The target was the bacterial ribosome-associated translation inhibitor RaiA.

Target sequence: MLPVQITVRDFDLSPAVEDHIRKRAEKLTRVCRRVSSCRVVIELPQKHKHQGKLYNVRLDITVPGKELAVTRKCDEDIYVAIRDAFNAVERQLEEHSHIRQGRVKTHHHVMHGYVARLIAKEGYGFIRGVDGTEYYFSITNVHYPHFNQLLVGDAVEYTAEAVNEGWQAHHVVRERYNNHAEL

Starting nanobody, numbered sequentially along the chain: EVQLLESGGGEVQPGGSLRLSCAASGFTLGNYVMSWYRQAPGKQREWVSTILPSGSTGYAESVKGRFTISRDNAKNTLYLQMSSLRAEDTAVYYCARVTRRRRDGTSGDAGYVWGQGTLVTVKP

This is the structural model for those sequences.
């Protein structure tokens, strides 16, 4: 499931609008399976009191091995602002996904690597396999220990799944071989 | 103090063999991810091989079947056995330890402790 963080400033967000945002965010994974997180920031600026109410919707989308897809849309109608923001991001993601349509392949045997990069606040990271390939993983892919206990440089075992734009690791487990931590 | 000291480089004819050594001090080598890298004149440093604490190994495509990474945990030493050497293998070879570290919530990449390197020259 795609991690979605919604931040709202200067007003209260109705449950109906929140549900709409989450449904649109889930659709992003159909466009690009590499999407690892979605951050939505919605603001209603209060400095310009009565000239018109503009909702400012900002999306920050994270994909492994690529830069964030970022968009900002404004509208007096919060649903239109949300729609326009997600439509723009979807177009960006479709362009990236469409250029490479690889066959889905899964490595069911145990693979070995180490945590090469960790974006702890966003809940994801990358494993450098001993095969030289980089594998994306998120908090939901980690079996043991809890994601927040993983360190950059930890040796791990995992299985891998081919996705449109690379590889994703599953069942990530820190290696227990002579489990002395000398740090 | 963590230190890595490479040795075993030298001149060799095409098709020849060399064994590089990397003596580690200040840490237990078998508890860390260890790698070999190389840097040819005028080129960027490139990954050659990695060994994990478990003993699992991996190699860059350009060296598969010709190079073997190994270690001797009793001697705290990492090795790279090179065979069927070619002119394009000429480079300074570096031993590297992947650093284990906690991050404070910003993005973090693996760091490395590097040795000073040992030169391998394959004469044309």
């Amino acid at each position: 499931m795609l991690p979605v963080q919604i931040t709202v400033r200067d007003f209260d967000l109705s449950p109906a609008v929140e549900d709409h945002i989450r449904k649109r965010a889930e659709k992003l994974t159909r466009v690009c399976r590499r999407v690892s997180s979605c951050r939505v920031v919605i603001e209603l600026p209060q400095k310009h009191k009565h000239q018109g109410k503009l909702y400012n919707v900002r999306l920050d989308i994270t994909v492994p091995g690529k830069e964030l897809a970022v968009t900002r849309k404004c509208d007096e109608d919060i649903y239109v602002a949300i729609r326009d923001a997600f439509n723009a991001v979807e177009r960006q993601l479709e362009e990236h996904s469409h250029i490479r349509q690889g066959r889905v392949k899964t490595h069911h045997h145990v693979m070995h690597g180490y945590v090469a990069r960790l974006i702890a606040k966003e809940g994801y990271g990358f494993i450098r396999g001993v095969d030289g390939t980089e594998y994306y993983f998120s908090i939901t892919n980690v079996h043991y220990p809890h994601f927040n206990q993983l360190l950059v440089g930890d040796a791990v075992e995992y299985t891998a799944e081919a996705v449109n734009e690379g590889w994703q690791a599953h069942h990530v487990v820190r290696e227990r071989y002579n489990n002395h931590a000398e740090l | 103090e963590v230190q890595l000291l490479e040795s075993g480089g030298g001149e060799v004819q095409p098709g020849g063999s060399l064994r590089l050594s990397c003596a580690a001090s200040g840490f237990t080598l078998g508890n860390y991810v260890m790698s070999w890298y190389r840097q040819a004149p005028g080129k960027q440093r490139e990954w050659v091989s990695t060994i994990l604490p478990s003993g699992s190994t991996g190699y860059a495509e350009s060296v598969k079947g010709r190079f073997t990474i190994s270690r001797d945990n009793a001697k705290n030493t990492l090795y790279l056995q090179m065979s069927s050497l070619r002119a394009e293998d000429t480079a300074v070879y570096y031993c590297a330890r992947v650093t284990r570290r906690r991050r404070d919530g910003t993005s973090g990449d693996a760091g490395y402790v590097w040795g000073q390197g040992t030169l391998v020259t394959v004469k044309p």

Every structure and binding outcome described here was predicted by computation rather than measured.

The first trial made R100Y in the binder's CDR3, and predicted affinity was lower than for the starting design. Arg100 had formed a salt bridge with target Asp154 and rested against Gly153 and Leu183, despite the nearby positive charge of target Arg174. With tyrosine, no reliable complex emerged, which suggested that the charge pair mattered.

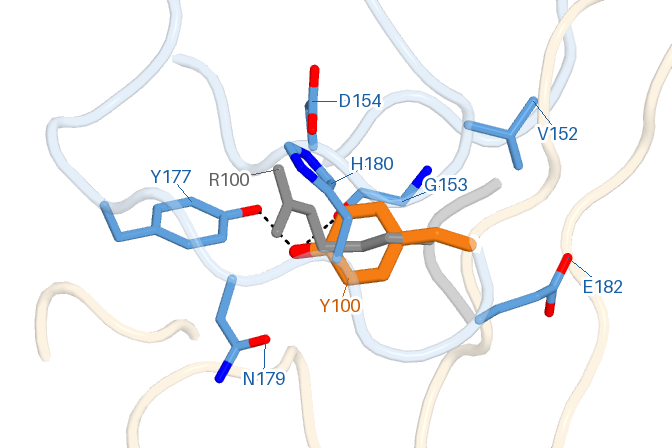
R100Y is shown near target Gly153 and Asp154, with the old side chain gray, the new one orange and target residues blue. The close-ups each come from a single predicted structure, whose polar contacts are dashed; a bond that most other predictions lack is treated as absent in the text.

S107M, also in CDR3, placed below the working design, still the starting sequence, in predicted binding. Ser107 had only grazed target Leu118 and Ile119. Methionine might seem suited to these hydrophobic neighbours, but the variant could not be positioned with confidence, and the contacts did not explain why.

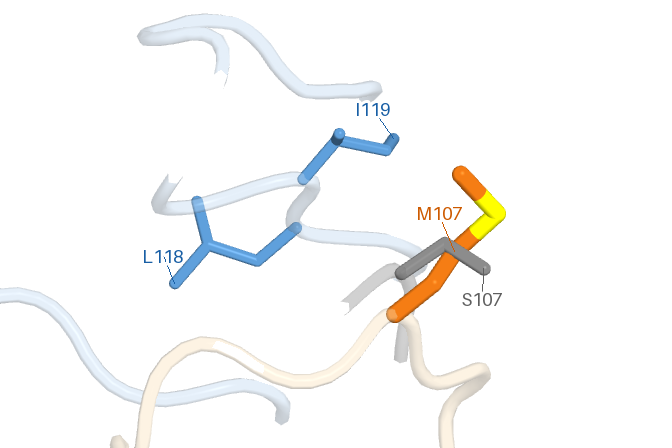
S107M is shown beside target Leu118 and Ile119.

In CDR2, P53N rendered the modelled binder less sticky toward the target. Pro53 had lain against target Ala155, whereas the asparagine variant had no dependable placement. A rigid, nonpolar ring probably suited alanine's methyl group better than a flexible, polar amide.

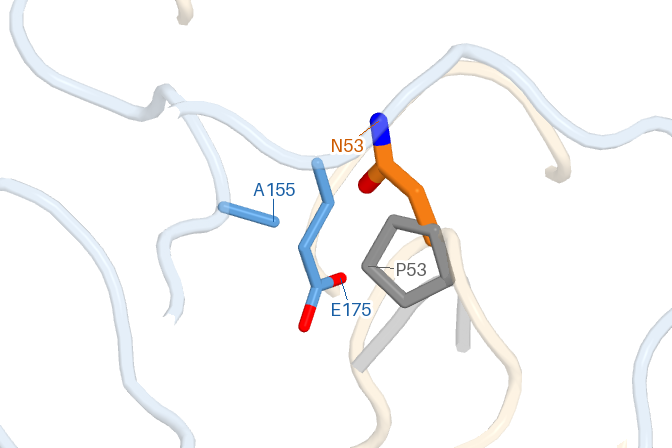
P53N is shown with target Ala155 and Glu175.

Once G58W was made in CDR2, the binder was expected to grip more loosely. Gly58 had made glancing contact with target Val130, and the variant's binding geometry was uncertain. The large indole may have needed more room than this position offered.

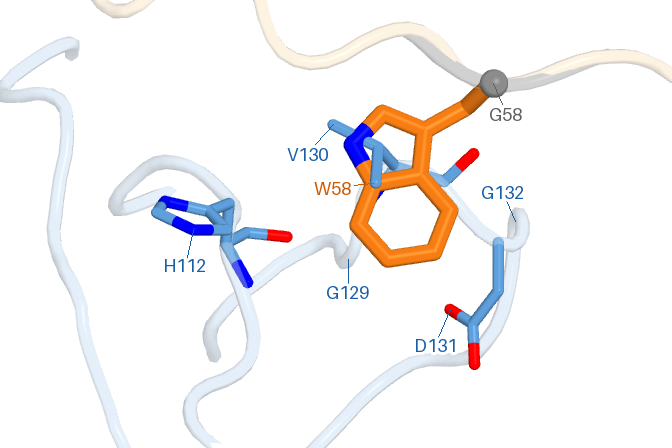
G58W is laid onto the earlier design's pose, near target Val130, Asp131 and Gly132.

The predicted interaction suffered when R100F and G105V were combined in CDR3. Phenylalanine could not reproduce the salt bridge to target Asp154, while valine added bulk where Gly105 had brushed target Lys121. No convincing complex was obtained, and the effects of the two mutations could not be separated.

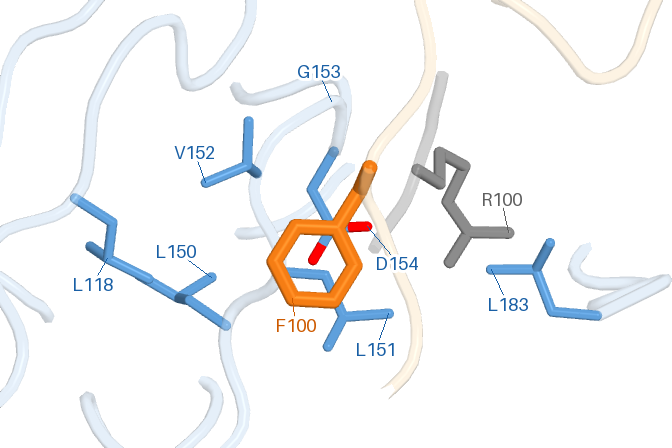
R100F is laid onto the earlier design's pose, near target Gly153, Asp154 and Leu183.

With R100P and D109T together, computed binding went down. Both CDR3 residues had formed salt bridges, Arg100 with target Asp154 and Asp109 with target Arg117. The variant lacked a trustworthy bound arrangement, plausibly because neither replacement supplied a complementary charge.

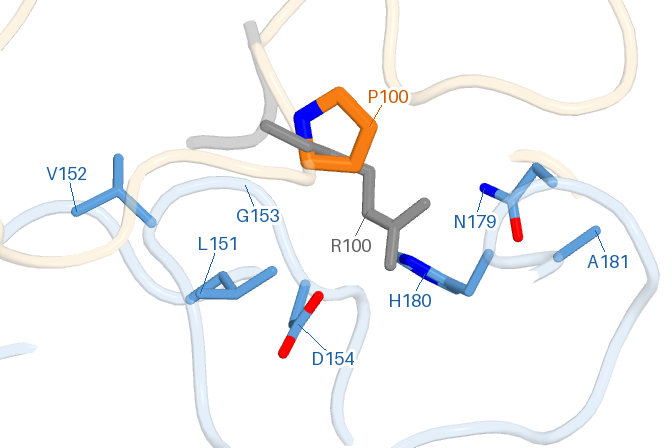
R100P is shown with target Val152, Gly153 and Asp154.

The G108I variant had a predicted affinity similar to that of the working design. Gly108 in CDR3 had shared a backbone hydrogen bond with target Leu118, and isoleucine kept it while adding contact with target Val152. The position evidently tolerated bulk without profiting from it, and glycine stayed.

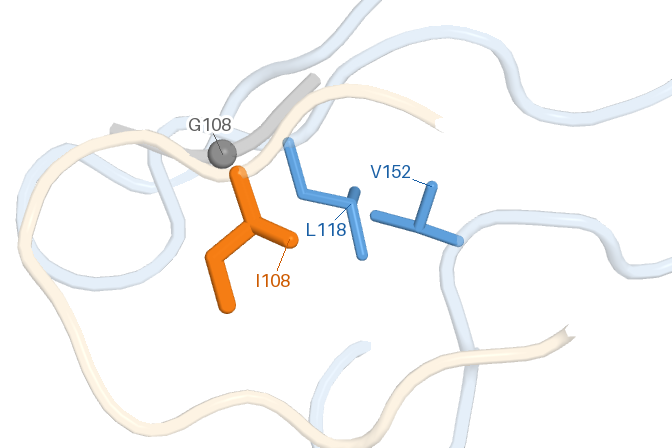
G108I is shown with target Leu118 and Val152.

Prediction placed V98T below the working design. Val98 in CDR3 had pressed against target Tyr114, but the threonine variant could not be reliably located on the target. Since the two side chains are alike in shape, exchanging a methyl for a hydroxyl probably spoiled a nonpolar contact.

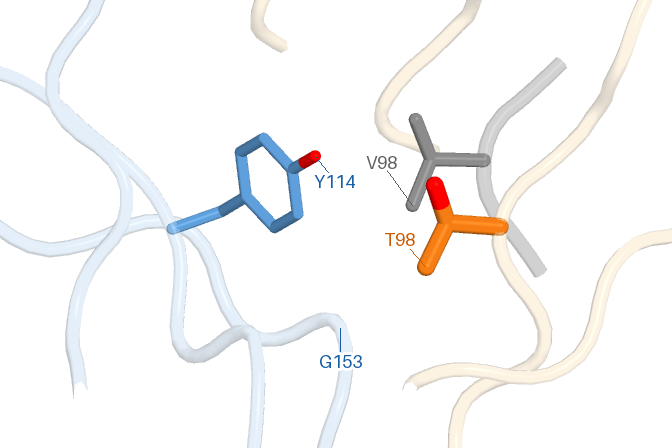
V98T is shown with target Tyr114 and Gly153.

T99E made the modelled binder stickier and entered the working design. Threonine and glutamate at this CDR3 position both merely skirted target Val152 and Gly153, and binder Arg102 lost its contact with target Leu151. These contacts did not account for the gain.

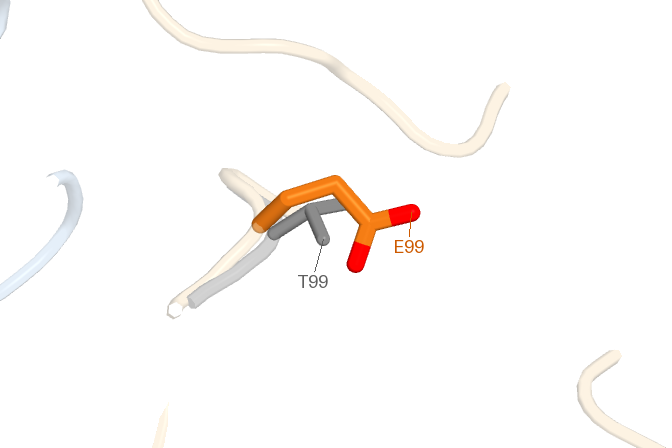
T99E is shown with no target residue close enough to be drawn.

With N31R in CDR1 and R103A in CDR3, the binder was expected to grip far more tightly, and both mutations were carried forward. In the preceding working design, Asn31 had hydrogen-bonded to the backbone of target Asn178 and touched Asn179; the longer arginine lay against target His180 and Ala181. Arg103 had contacted target Val152, whereas alanine met target Leu118, a suitably nonpolar partner. Either mutation, or both, could have produced the gain.

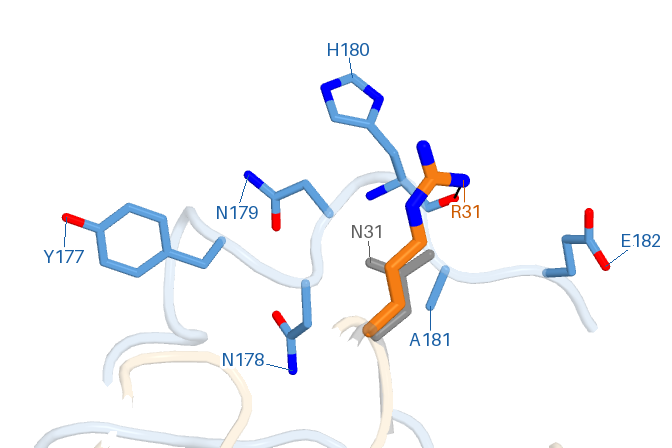
N31R is shown along the target segment from Tyr177 to Glu182.

The computed interaction suffered with L52G in CDR2. Leucine had spanned target His112, Gly113 and Val130, while glycine scarcely reached Val130. Binder Ser54 switched its hydrogen bond from target Glu175 to His112, and framework Trp47 gained contact with target Asp131. These adjustments apparently failed to replace the missing hydrophobic bulk.

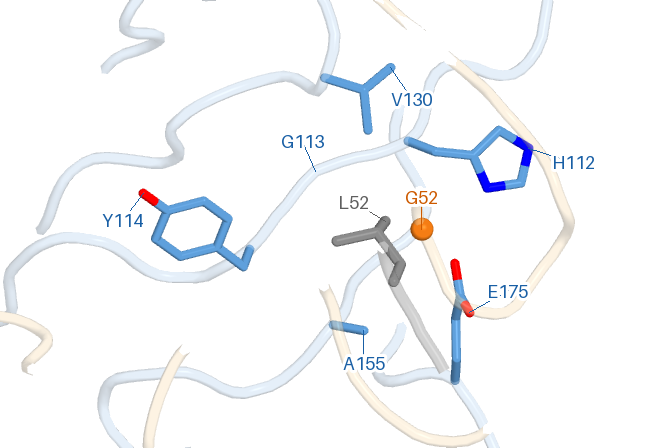
L52G is shown with target His112, Gly113 and Val130.

When P53M was made, predicted binding went down sharply. Methionine contacted target Ala155 and Tyr177, just as proline did in the working design, so no lost partner explained the result. Taken with P53N, it suggested that proline's compact shape or its restraint of CDR2 was important.

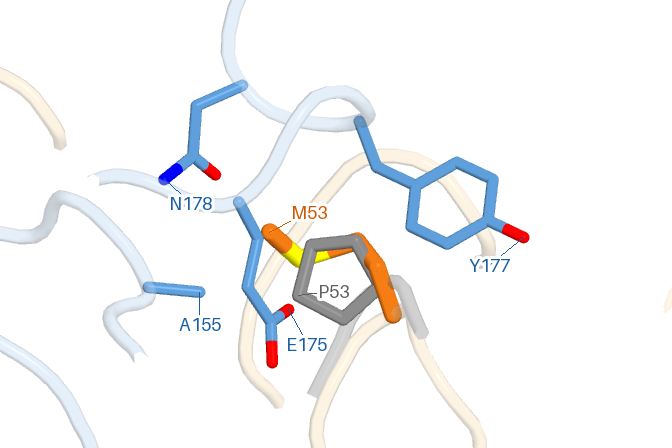
P53M is shown with target Ala155 and Tyr177.

The CDR1 variant carrying R31H and Y32H had about the same predicted affinity as the working design and was not kept. Arginine's packing against target His180 and Ala181 gave way to faint contacts with Asn178, Ala181 and Glu182. Binder residue 32 remained marginal, grazing target Glu182 but no longer Leu183. This edge of the interface appeared permissive.

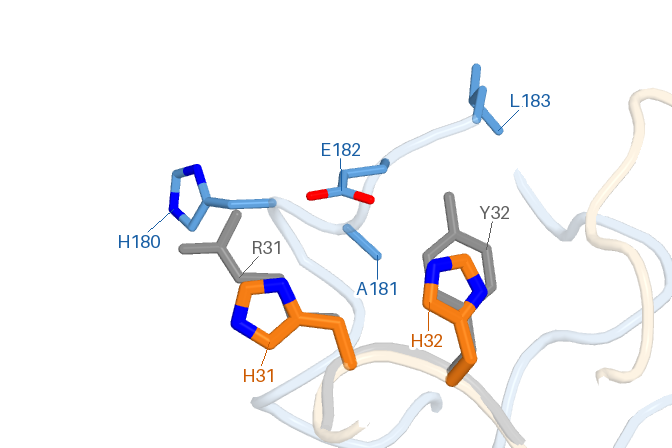
R31H and Y32H are shown with target His180, Ala181, Glu182 and Leu183.

S54V with G58T, both in CDR2, fell far below the working design in computed binding. Ser54 had hydrogen-bonded to target Glu175 and touched Tyr177; valine met target His112 and Glu175 but had no hydroxyl to offer. Thr58 gained packing and a hydrogen bond to the backbone at target Val130. Elsewhere, binder Arg100 reached target Asn178, while binder Trp47 and Ser56 parted from target Gly132 and His112, respectively. The lost serine bond or crowding at position 58 may have outweighed the new contacts.

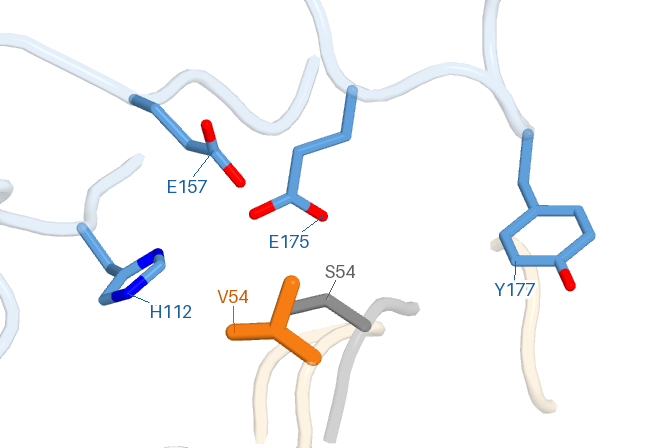
S54V is shown with target His112, Glu175 and Tyr177.

R31V left the modelled binder about as sticky as before, and arginine was retained. Valine lay against target Tyr177 and His180 instead of His180 and Ala181. Like the histidine variant, it implied that position 31 needed neither arginine's length nor its charge.

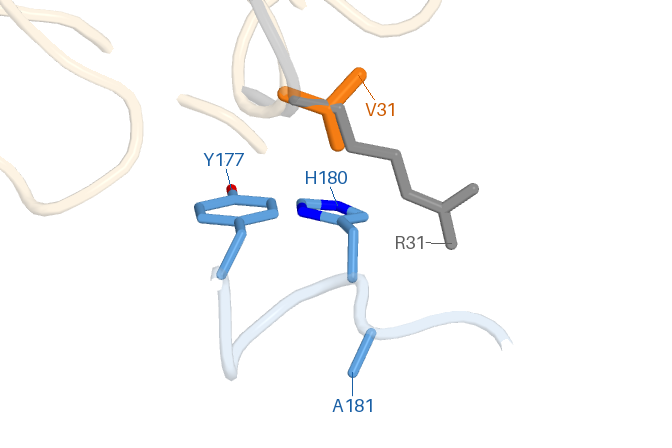
R31V is shown with target Tyr177, His180 and Ala181.

Once L52Q and S56L were made in CDR2, the predicted grip was far looser. Gln52 retained leucine's contact with target Gly113 but lost His112 and Val130. Leu56 still touched target His112, without the hydrogen bond that Ser56 had made in the working design. Reduced nonpolar packing and the loss of a polar partner were both plausible causes.

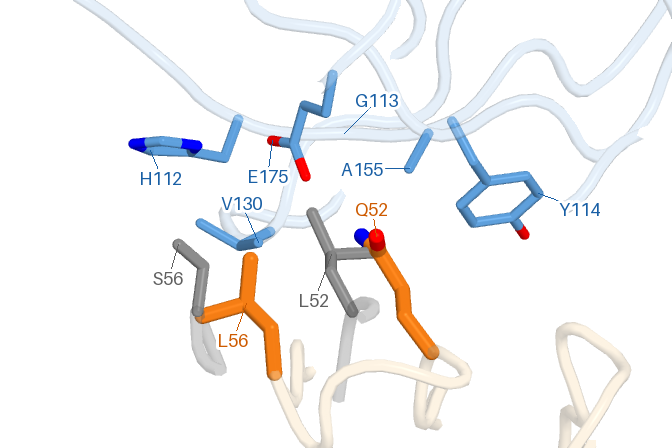
L52Q and S56L are shown with target His112, Gly113 and Val130.

The modelled interaction suffered greatly with R100P alone. The salt bridge to target Asp154 and the packing against Gly153 and Leu183 vanished, leaving only light contact with Leu151, Val152 and His180. Proline may also have distorted CDR3, but every variant lacking Arg100 fared worse, which pointed to the arginine itself.

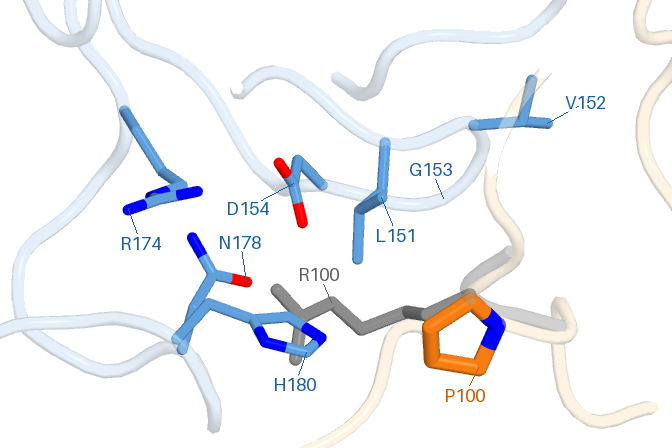
R100P is shown with target Leu151, Val152, Asp154 and His180.

With Y59F in CDR2 and Y112F in CDR3, predicted binding went up, and both mutations were kept. Before and after, binder residue 59 only brushed target Val130, and residue 112 target Tyr114. The hydrogen bond that Tyr112 had made to Tyr114 in the starting design was already absent. Shedding hydroxyls with no target partner may have helped, although the contacts offered no clear explanation.

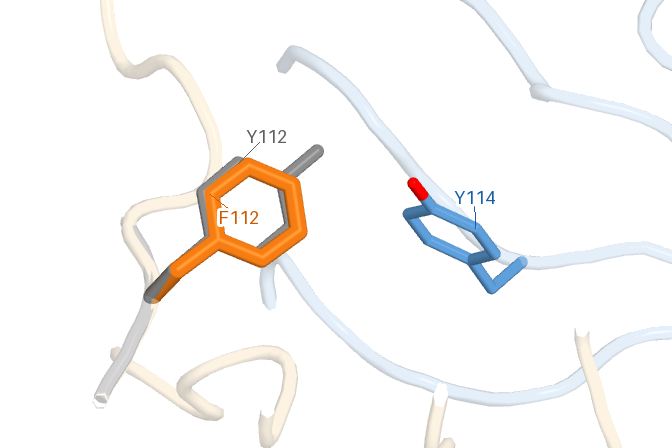
Y112F is shown beside target Tyr114, with the old binder laid onto the new pose.

The best design overall combined N31R, Y59F, T99E, R103A and Y112F. Its interface was modelled with confidence, and its predicted binding was far better than that of the start.

Final sequence: EVQLLESGGGEVQPGGSLRLSCAASGFTLGRYVMSWYRQAPGKQREWVSTILPSGSTGFAESVKGRFTISRDNAKNTLYLQMSSLRAEDTAVYYCARVERRRADGTSGDAGFVWGQGTLVTVKP

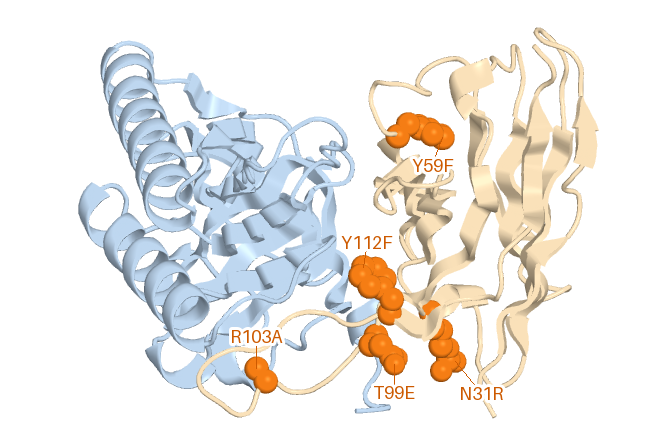
The whole final complex is shown with the target pale blue, the binder pale orange and the side chains that differ from the start as orange spheres.

Against RaiA, the predictions favored a CDR3 that matched both charge and backbone. Binder Arg100 paired with target Asp154, and binder Asp109 with target Arg117, although Asp109 was never tested alone. Binder residues 101, 108 and 110 made backbone hydrogen bonds to target Val152, Leu118 and Ala116, respectively. Nonpolar packing came from binder Val33 and Val98 against target Tyr114, and from framework Trp47 against target Asp131 and Gly132.

In CDR2, the predictions favored hydrophobic Leu52 across target His112, Gly113 and Val130, and compact Pro53 against target Ala155 and Tyr177. Paired mutations also argued, less firmly, for small hydroxyl-bearing residues at 54 and 56, facing target Glu175 and His112. Glu99 was preferred, as were Arg31 with Ala103 and Phe59 with Phe112 as pairs, while positions 31 and 108 allowed some variety. The mutations to avoid were those that replaced Arg100, Leu52 or Pro53, made position 98 polar, or added bulk at 58 or 107.